The target is a bacterial protein annotated as an antibiotic biosynthesis monooxygenase. The site is a mostly helical surface with adjoining strands and loops, and the binder is an antibody Fv.

Target sequence: MVIQYVRYKIEKEDAEKFIAAHRKASEELDNSEVCLGHELTQCEEDPERFILRIEWSSVEDHMNGFRKSVQFRKVFEQIGFFLDAVEEMNHYHLTDIASRRAKGNDIPLSGV

Starting design: VH: EVQLLESGGDLIQPGGSLRLSCAASGVTDSDYNDSWVRQAPGKGLEWVSIIKTGGRTNYADSVKGRFTISRDNSKNTLYLQMHSLRAEDTAVYYCARYFLDDLKDVWGKGTTVTVSS VL: DIVMTQSPSFLSASVGDRVTITCRASQGIGDNLAWYQQKPGKAPKLLIQAIDYLQSGVPSRFSGSGSGTEFTLTISSLQPEDFATYYCQQSFGGRSTFGQGTKVEIK

This is the structural model for those sequences.
């Protein structure tokens, strides 16, 4: 699994259009078996900044599988207009440094 | 379908000013970004400026502080106000529009600016 | 500004040849790479955006590839109408630059 972070700078006037386009794109991402999850977040300190976090099964599955699929074409049709607002786009592998707090359950997610 | 037509290109002395216009015709509900791109005689393409659908602008370093892009949506017209013109600003100036709905662009035919003493 | 360097600057080829043009960016540009075709006396025409997204109406013999700082335009079987100048363009971070162009001429 790899994580792709896409950092956007979106003008205040365009934020509603951007979020709406992304919502439609998320439906097509959900149709891909190699997209394991995605989320769009907005910066608290600067509302013009957004991060799209996408979990891919691998860089190869993203670049050689998904990118050549009909799902990619449909995603691009929704969000391609905003590509010039991207300030950073890279794949990251997880290190062994990760933790999640259990929500009052008696079994933690890590270390079991 | 949308068509673009540039005008306002002229022969002008160094230090002069010009305003280029790009009239858009046709009907669309799409949002769009507009750009100016220039090409000196016998040379390659050079990006000049953009105005985005929300109104934010950006410029090439070679023109920043001298050129101002603007748009009048009520007249469906894009402008490039040029000041302190230099010989190296001599080029054919194209306007281009990039549409949100279909991710296509349209280009004008260009207007010629010549800066010569 | 991000410098885009095309290779070769000039290419002589025959109809039916496979043509490859490369473009190198001075830093990573993500997916923000487009290819344009320009014929003499005409405005540029967008062929490919986002590295490999082919524009509607562009023949399938055109394709794009690459990532990071190196990108390629391929014409699988050159046709008479493909003799033109080709430009790459980056648009990363809200500012744009073109490569210097590659002129493709008949051999």
């Amino acid at each position: 699994m790899v994580i792709q972070y896409v950092r956007y700078k979106i003008e205040k006037e365009d934020a509603e259009k951007f979020i709406a386009a992304h919502r439609k794109a998320s439906e097509e991402l959900d149709n891909s078996e190699v997209c394991l999850g995605h989320e769009l977040t907005q910066c608290e300190e600067d509302p013009e900044r957004f991060i799209l976090r996408i979990e891919w099964s691998s860089v190869e599955d993203h670049m050689n599988g998904f990118r050549k699929s009909v799902q990619f074409r449909k995603v691009f049709e929704q969000i391609g207009f905003f590509l010039d607002a991207v300030e950073e786009m890279n794949h990251y592998h997880l290190t062994d440094i990760a933790s999640r707090r259990a929500k009052g359950n008696d079994i933690p997610l890590s270390g079991v | 379908e949308v068509q673009l037509l540039e005008s306002g290109g002229d022969l002008i002395q160094p230090g002069g000013s010009l305003r280029l216009s790009c009239a858009a015709s046709g009907v669309t509900d799409s949002d769009y970004n507009d750009s100016w791109v220039r090409q000196a005689p016998g040379k390659g393409l050079e990006w000049v400026s953009i105005i985005k659908t929300g109104g934010r602008t950006n410029y090439a370093d070679s023109v920043k502080g001298r050129f101002t892009i603007s748009r009048d949506n009520s007249k469906n017209t894009l402008y490039l106000q040029m000041h302190s013109l230099r010989a190296e600003d001599t080029a054919v100036y194209y306007c281009a529009r990039y549409f949100l709905d279909d991710l296509k662009d349209v280009w004008g035919k260009g207007t010629t600016v010549t800066v010569s003493s | 500004d991000i410098v885009m360097t095309q290779s070769p600057s000039f290419l002589s080829a025959s109809v039916g040849d496979r043509v490859t043009i490369t473009c190198r960016a001075s830093q990573g540009i993500g997916d923000n790479l487009a290819w344009y075709q320009q014929k003499p006396g005409k405005a540029p025409k967008l062929l490919i955006q986002a590295i490999d997204y082919l524009q509607s109406g562009v023949p399938s013999r055109f394709s794009g590839s690459g990532s990071g700082t190196e990108f390629t335009l391929t014409i699988s079987s050159l046709q008479p109408e493909d003799f033109a100048t080709y430009y790459c363009q980056q648009s990363f971070g809200g500012r744009s630059t073109f490569g210097q162009g590659t002129k493709v001429e008949i051999k």

The structures and all effects on binding are computed, so treat them as plausible estimates rather than measurements. H: and L: mark the binder's heavy and light chains, and residues without a prefix belong to the target. Numbering runs sequentially along each chain, not by an antibody scheme.

The first variant is L:p.Phe92Asp in CDR-L3, where the phenylalanine rests against Glu87. Bearing this substitution, the binder is predicted to bind far less strongly than the starting design. No reliable placement emerges for it, so there are no new contacts to read. A likely cause is that a carboxylate replaces a nonpolar group beside the acidic Glu87.

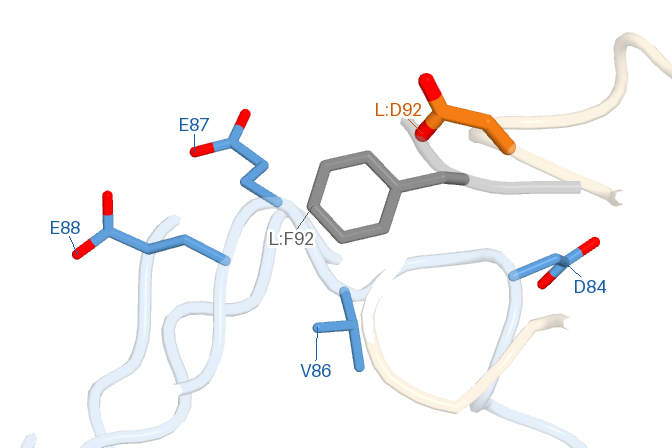
L:p.Phe92Asp near Asp84, Val86, Glu87 and Glu88, with the old side chain in gray, the new one in orange and target residues in blue. The close-ups each come from a single predicted structure, whose polar contacts are dashed; only those that persist from model to model count as bonds in the text.

H:p.Tyr32Phe removes the hydroxyl from a CDR-H1 residue that only grazes Phe81. The modelled result is a hit comparable to the starting design, which stays in place. The phenylalanine makes no consistent target contact, suggesting that the hydroxyl contributes little.

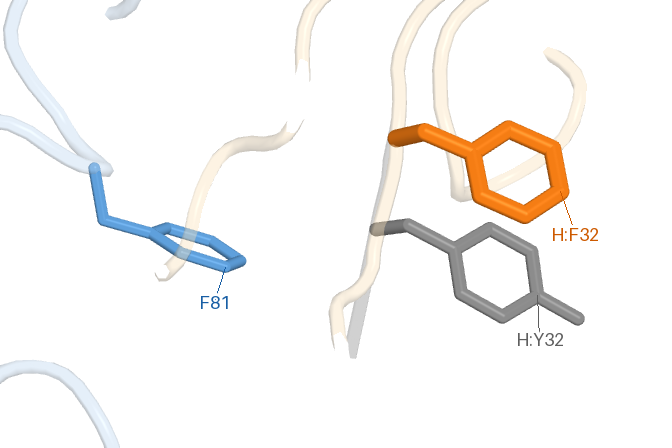
H:p.Tyr32Phe beside Phe81.

The next variant pairs H:p.Asn33Tyr in CDR-H1 with H:p.Gly55Asp in CDR-H2. The asparagine lies against Phe81, and the glycine just reaches Glu11. Carrying both, the binder is expected to be weaker than the starting design. H:Tyr33 still meets Phe81, while H:Asp55 finds no lasting partner. The larger ring or the acid near Glu11 could be responsible, but the two are not separated.

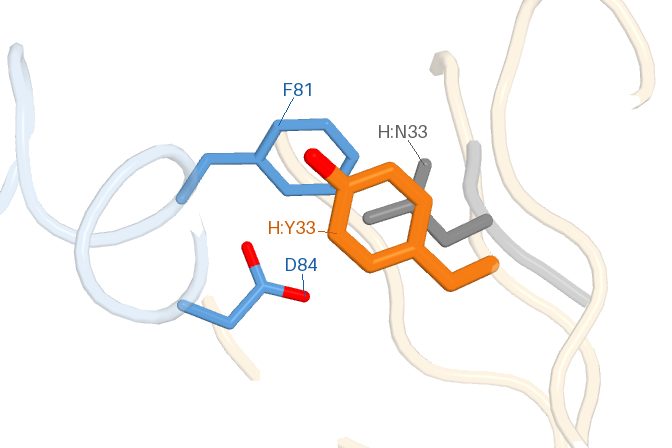
H:p.Asn33Tyr with Phe81 and Asp84.

L:p.Phe92Leu replaces the CDR-L3 ring on Glu87 with a branched aliphatic side chain. For this variant, the computed interface binds better, and it becomes the best design so far. Leucine contacts Val86 as well as Glu87. Taken with the aspartate result, this suggests that the position suits a nonpolar group, with leucine fitting the surface more closely than a flat ring.

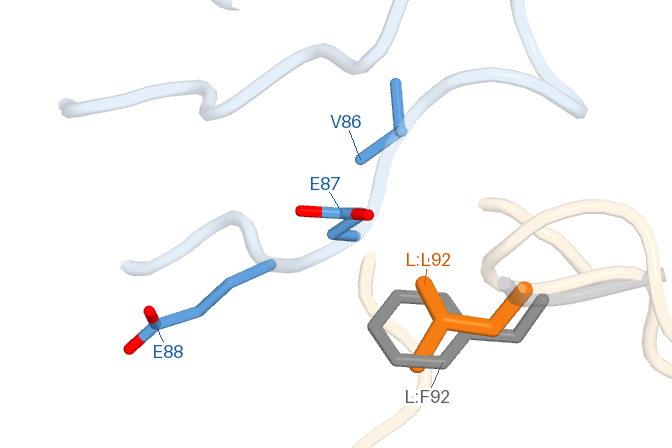
L:p.Phe92Leu alongside Val86, Glu87 and Glu88.

On that background come H:p.Leu103His in CDR-H3 and L:p.Gly30His in CDR-L1. The leucine covers Phe76, Gly80 and Phe81, while the glycine brushes Met89. Taken together, they appear to disfavor binding in the prediction and are dropped.

H:His103 hydrogen-bonds to the backbone of Phe76 and Glu77 but leaves Phe81. L:His30 contacts Glu88 and Met89, bonding to the latter's backbone. Elsewhere, H:Gly54 gains a backbone hydrogen bond to Asp14, and L:Leu92 comes off Val86 and Glu87. The added hydrogen bonds probably fail to repay the lost packing, since polar groups must give up water to form them.

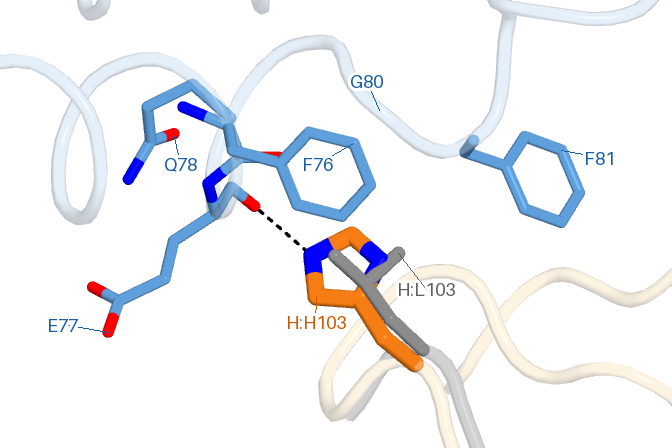
H:p.Leu103His among Phe76, Glu77, Gly80 and Phe81.

L:p.Ser91Ala takes the hydroxyl off a CDR-L3 residue in marginal contact with Asp84. Predicted affinity after this substitution is greatly reduced, so serine stays. Alanine touches Asp84 just as lightly, but the heavy-chain contacts shift. H:Asn33 and H:Thr53 lose their packing on Phe81, H:Asn33 bonds to Asp84, and H:Asp31 packs against Phe81 in place of Lys17. The local contact does not explain so large a loss, and an indirect effect on how the loops sit is only a guess.

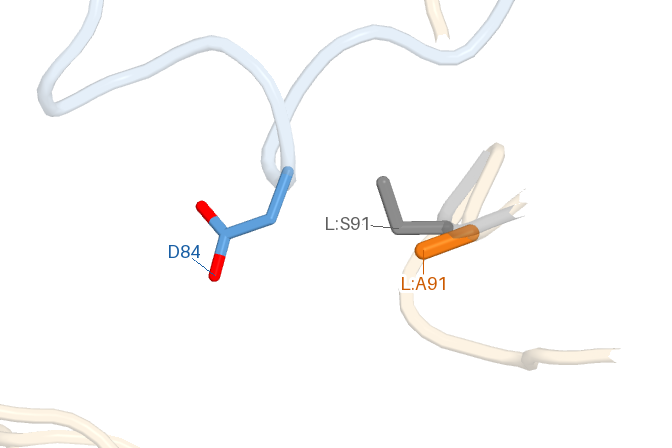
L:p.Ser91Ala next to Asp84.

L:p.Gln49Glu changes a framework residue lying on Phe76, and comes with L:p.Gly93Pro in CDR-L3, where glycine shares a backbone hydrogen bond with Val86. Bearing these substitutions, the binder is predicted to bind much less strongly than the best design so far, and cannot be placed with confidence. Proline lacks an amide hydrogen and restricts the backbone, which could spoil the pairing with Val86. A charge against Phe76 could also be costly.

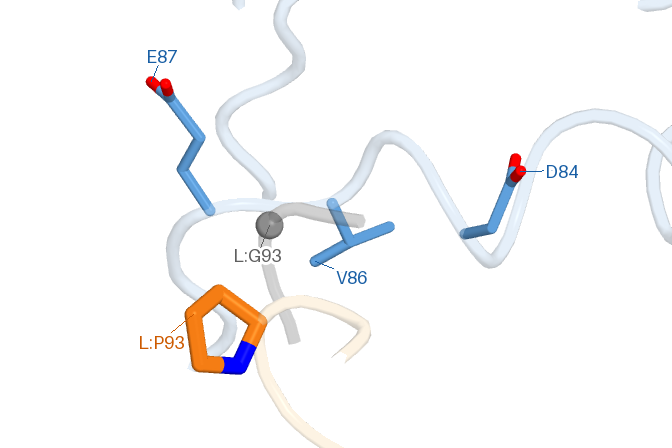
L:p.Gly93Pro with Asp84, Val86 and Glu87.

Another variant combines H:p.Ile50His in CDR-H2 with L:p.Asn32Thr in CDR-L1. The isoleucine hardly reaches Asp84, while the asparagine sits against Leu83 and hydrogen-bonds to its backbone. This binder is modelled as a stronger hit, and both substitutions are carried forward. H:His50 remains marginal to Asp84, and L:Thr32 keeps the Leu83 packing without the hydrogen bond. Threonine's methyl group may suit that nonpolar neighbour, but the contacts neither explain the gain nor assign it to one substitution.

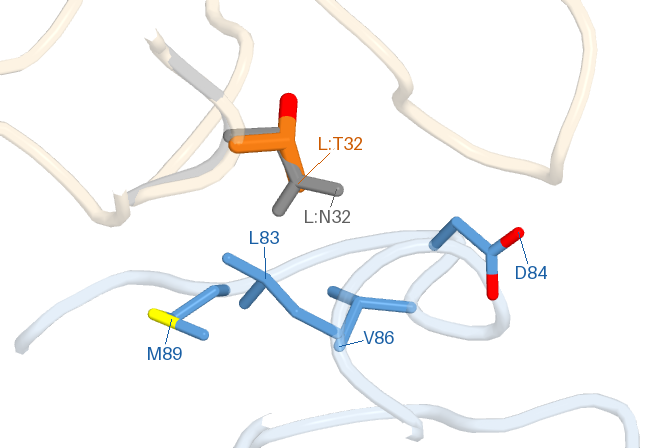
L:p.Asn32Thr near Leu83, Asp84, Val86 and Met89.

H:p.Leu100Ala shortens a CDR-H3 side chain on Phe81. Alongside it, L:p.Asp31Glu lengthens a CDR-L1 acid that forms a salt bridge with Arg67 and touches Met89. Carrying the pair, the binder is expected to be stronger, making this the best design so far. H:Ala100 still reaches Phe81, and H:Asp31 now packs there too. L:Glu31 retains its old partners and adds a hydrogen bond to Gln4. Extra room around Phe81 or the acid's longer reach might account for the improvement.

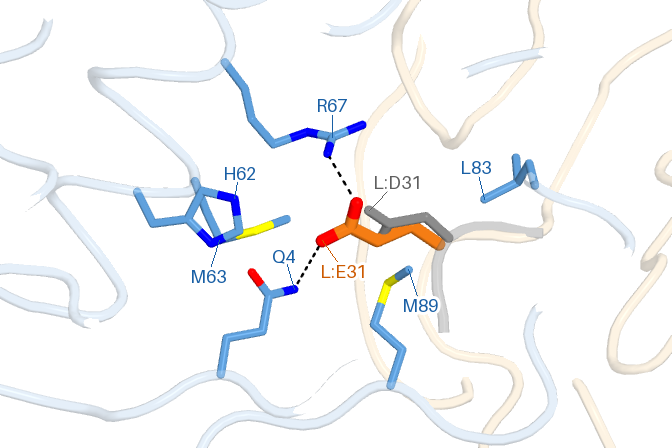
L:p.Asp31Glu among Gln4, Arg67, Leu83 and Met89.

Next, H:p.Asn33Lys replaces the asparagine on Phe81, while L:p.Glu31Asp reverts the acid contacting Gln4, Arg67 and Met89. For this variant, the computed interface binds about as well as the best design so far, and neither change is kept. H:Lys33 bonds to the Phe81 backbone and forms a salt bridge with Asp84, but H:Lys52 loses its own bridge to Asp84. H:Thr53 leaves Phe81, CDR-H2 gains contacts with Glu11, and L:Asp31 lacks the Gln4 bond. Gains and losses seem to balance.

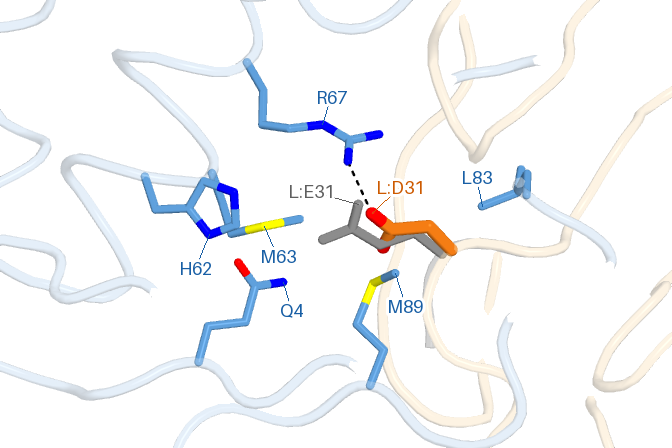
L:p.Glu31Asp among Gln4, Arg67, Leu83 and Met89.

H:p.Ala100Arg puts a long, basic side chain where alanine meets Phe81. Taken on its own, it appears roughly binding-neutral in the prediction, and alanine stays. Arginine maintains the Phe81 contact but brings its charge near Lys17, and a backbone hydrogen bond from L:Leu54 to Arg73 disappears. Leucine, alanine and arginine all reach Phe81, so this position seems to accommodate a range of sizes.

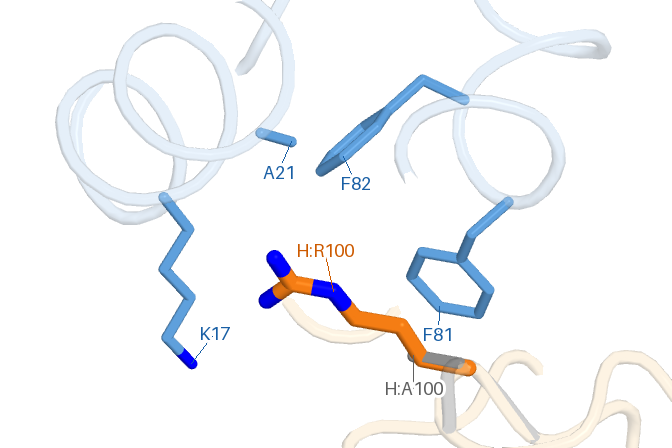
H:p.Ala100Arg with Lys17, Ala21, Phe81 and Phe82.

L:p.Leu54His alters the CDR-L2 residue whose backbone bonds to Arg73. Predicted affinity is essentially unchanged, and leucine is retained. Histidine only skims Arg73, which suggests that this hydrogen bond is dispensable.

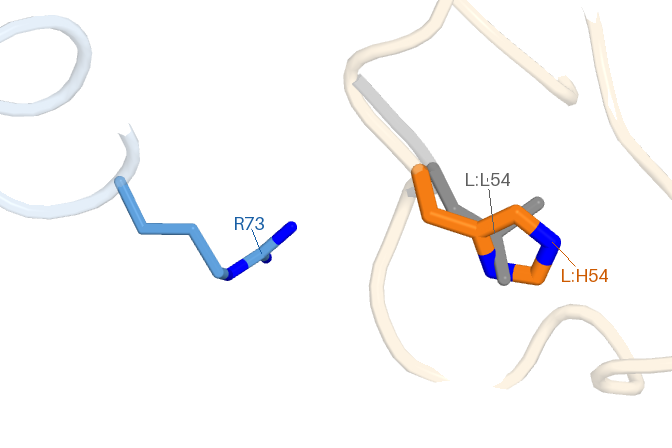
L:p.Leu54His beside Arg73.

One position over, L:p.Tyr53Glu replaces a ring that lies against Phe72, Arg73 and Phe76. Bearing this substitution, the binder is predicted to bind less strongly than the best design so far. Glutamate touches both phenylalanines but loses Arg73, despite their opposite charges. The hydrogen bonds from L:Glu31 to Gln4 and from L:Leu54 to Arg73 also go, while H:Arg56 gains a salt bridge with Glu11. This aromatic patch probably prefers a broad ring to a carboxylate that needs solvation.

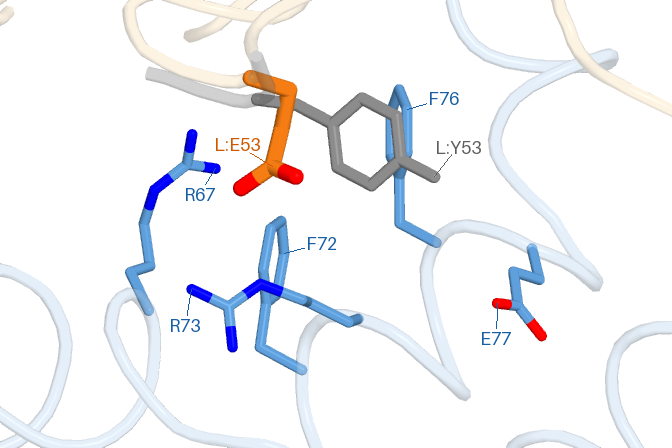
L:p.Tyr53Glu near Arg67, Phe72, Arg73 and Phe76.

H:p.Asn33Lys is then tried alone, again replacing the asparagine on Phe81. It gives a comparable hit in the modelling and is not adopted. Lysine again bonds to the Phe81 backbone and pairs with Asp84, and H:Arg56 gains a bridge to Glu11, perhaps offset by H:Thr53 leaving Phe81. Because the outcome is similar with either acid at L:31, the Gln4 bond seems to matter little, at least when H:Lys33 is present.

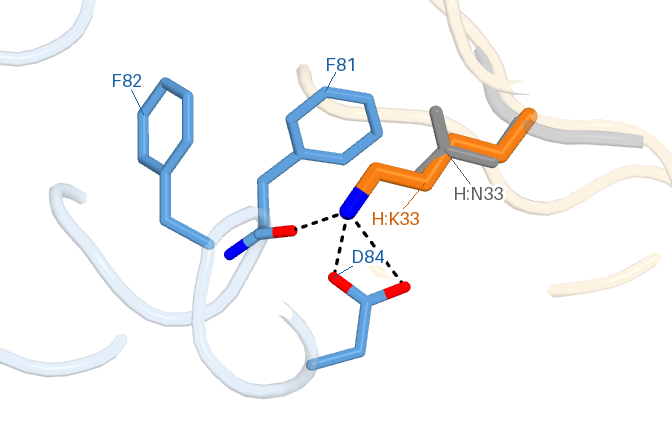
H:p.Asn33Lys with Phe81, Phe82 and Asp84.

H:p.Asp31Tyr in CDR-H1 comes with H:p.Arg56Lys in CDR-H2. The aspartate forms a salt bridge with Lys17 and touches Phe81. The arginine sits near Lys9, bridges to Glu48 and holds Glu11 through packing and a backbone hydrogen bond. Carrying both substitutions, the binder is expected to be little different from the best design so far, which stands. H:Tyr31 bonds to Asp14 and spreads over Lys17, Phe81 and Phe82, while H:Lys56 keeps the Glu11 contacts. The ring's new contacts may compensate for the lost salt bridges.

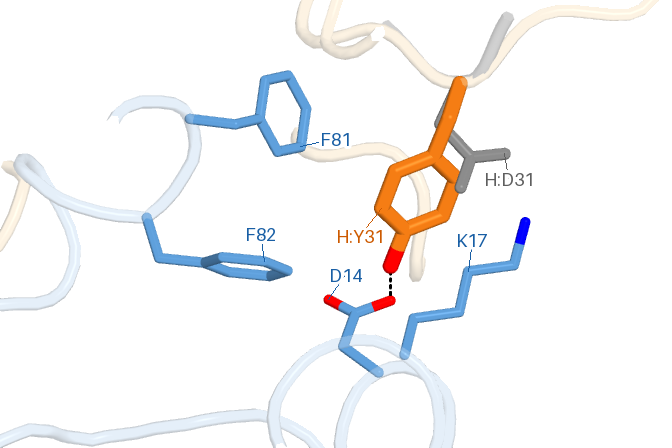
H:p.Asp31Tyr among Asp14, Lys17, Phe81 and Phe82.

H:p.Leu103Met is paired with L:p.Tyr53Glu. The leucine rests on Phe76, Gly80 and Phe81, and the tyrosine on Phe72, Arg73 and Phe76. For this variant, the computed interface binds far worse. Methionine keeps the leucine's partners and adds Glu77, but glutamate again loses Arg73. H:Thr53 leaves Phe81, and L:Leu54 loses its hydrogen bond. The drop exceeds that for L:p.Tyr53Glu alone, so the more flexible methionine probably adds a cost in this combination.

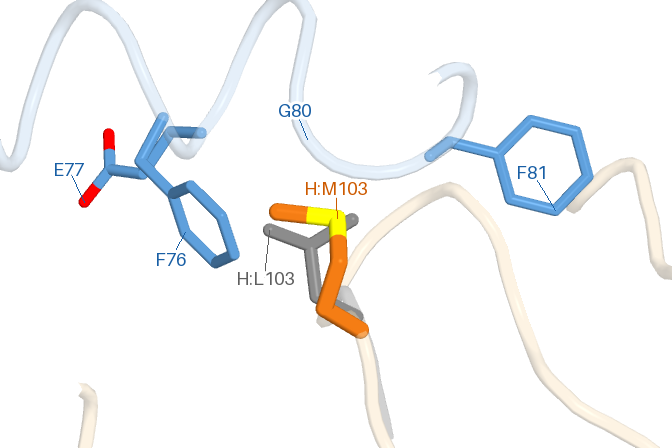
H:p.Leu103Met with Phe76, Glu77, Gly80 and Phe81.

H:p.Gly54His adds a CDR-H2 side chain where glycine lightly touches Glu11, Glu13 and Asp14. Its companion, H:p.Tyr98Phe, removes the hydroxyl from a CDR-H3 ring on Phe81. Taken together, they appear binding-neutral in the prediction and are left out. H:His54 packs against Glu11 and Glu13 and hydrogen-bonds to Glu11 and Asp14, while H:Phe98 stays on Phe81. Any benefit may be cancelled by H:Asp31 approaching the like-charged Asp14 and H:Thr53 leaving Phe81.

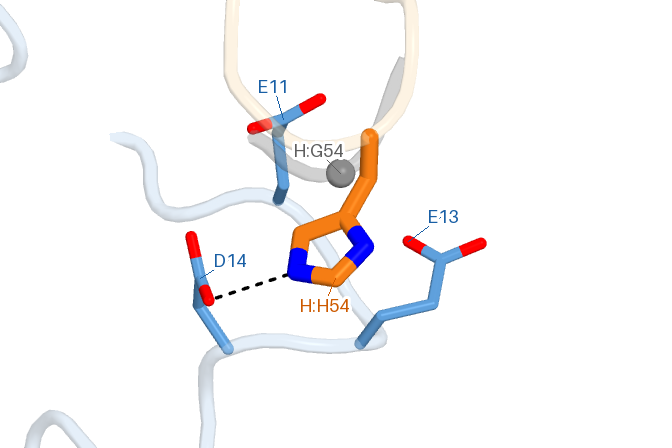
H:p.Gly54His beside Glu11, Glu13 and Asp14.

H:p.Tyr98Phe is also tried with L:p.Ser91Lys, changing the ring on Phe81 and the serine at the edge of Asp84. Predicted affinity after these substitutions is about unchanged, and neither is kept. Phenylalanine preserves the Phe81 contact, and lysine packs against Asp84 without a salt bridge. Given the alanine result, L:91 may need a polar side chain more than a small one, although lysine is seen only in this pair.

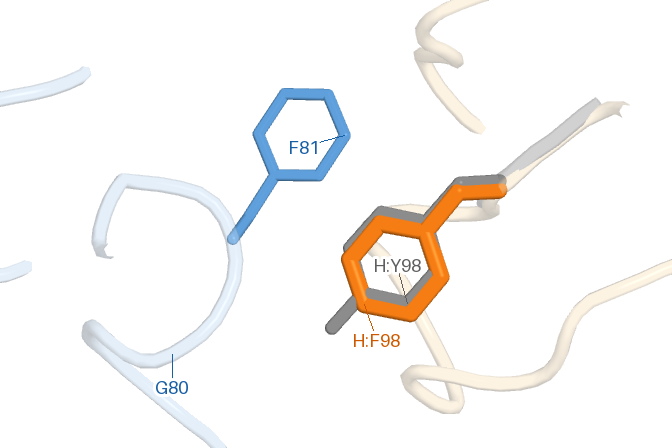
H:p.Tyr98Phe near Gly80 and Phe81.

The overall best design carries H:p.Ile50His, H:p.Leu100Ala, L:p.Asp31Glu, L:p.Asn32Thr and L:p.Phe92Leu. It is predicted to bind far better than the starting design, with a confidently modelled interface.

Final design: VH: EVQLLESGGDLIQPGGSLRLSCAASGVTDSDYNDSWVRQAPGKGLEWVSHIKTGGRTNYADSVKGRFTISRDNSKNTLYLQMHSLRAEDTAVYYCARYFADDLKDVWGKGTTVTVSS VL: DIVMTQSPSFLSASVGDRVTITCRASQGIGETLAWYQQKPGKAPKLLIQAIDYLQSGVPSRFSGSGSGTEFTLTISSLQPEDFATYYCQQSLGGRSTFGQGTKVEIK

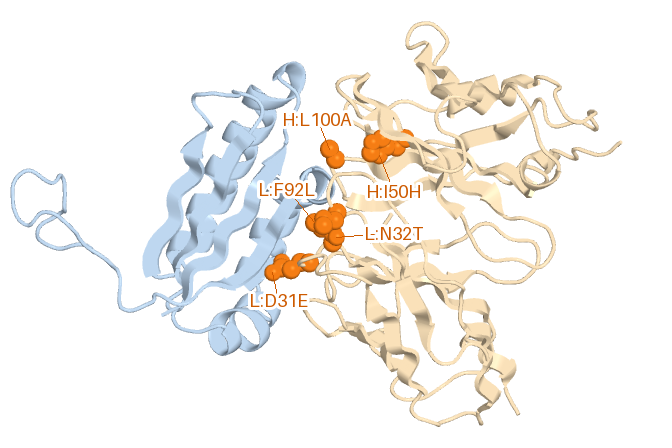
The whole final complex, with the target in pale blue, the binder in pale orange and the side chains that differ from the start as orange spheres.

For this target, the predictions favor nonpolar cover over Phe72, Phe76 and Phe81. That means tyrosine at L:53, leucine at H:103 and an aromatic ring at H:98, with alanine sufficient at H:100. Along Leu83 to Glu87, they favor leucine at L:92, a polar residue at L:91, and retaining L:Gly93 and L:Gly94, whose backbones pair with Val86 and Asp84. L:Thr32 is supported only together with H:His50.

Around this core, the favored design matches charges, with acids at L:31 and L:52 for Arg67, H:Asp31 for Lys17, H:Lys52 for Asp84 and H:Arg56 for Glu48. Further polar contacts at the rim mostly bring no predicted gain. The predictions argue against acids at L:53 or L:92 and alanine at L:91. On the less direct evidence of paired substitutions, they also discourage L:Pro93 with L:Glu49, H:Tyr33 with H:Asp55, and trading the packing of H:Leu103 for hydrogen bonds.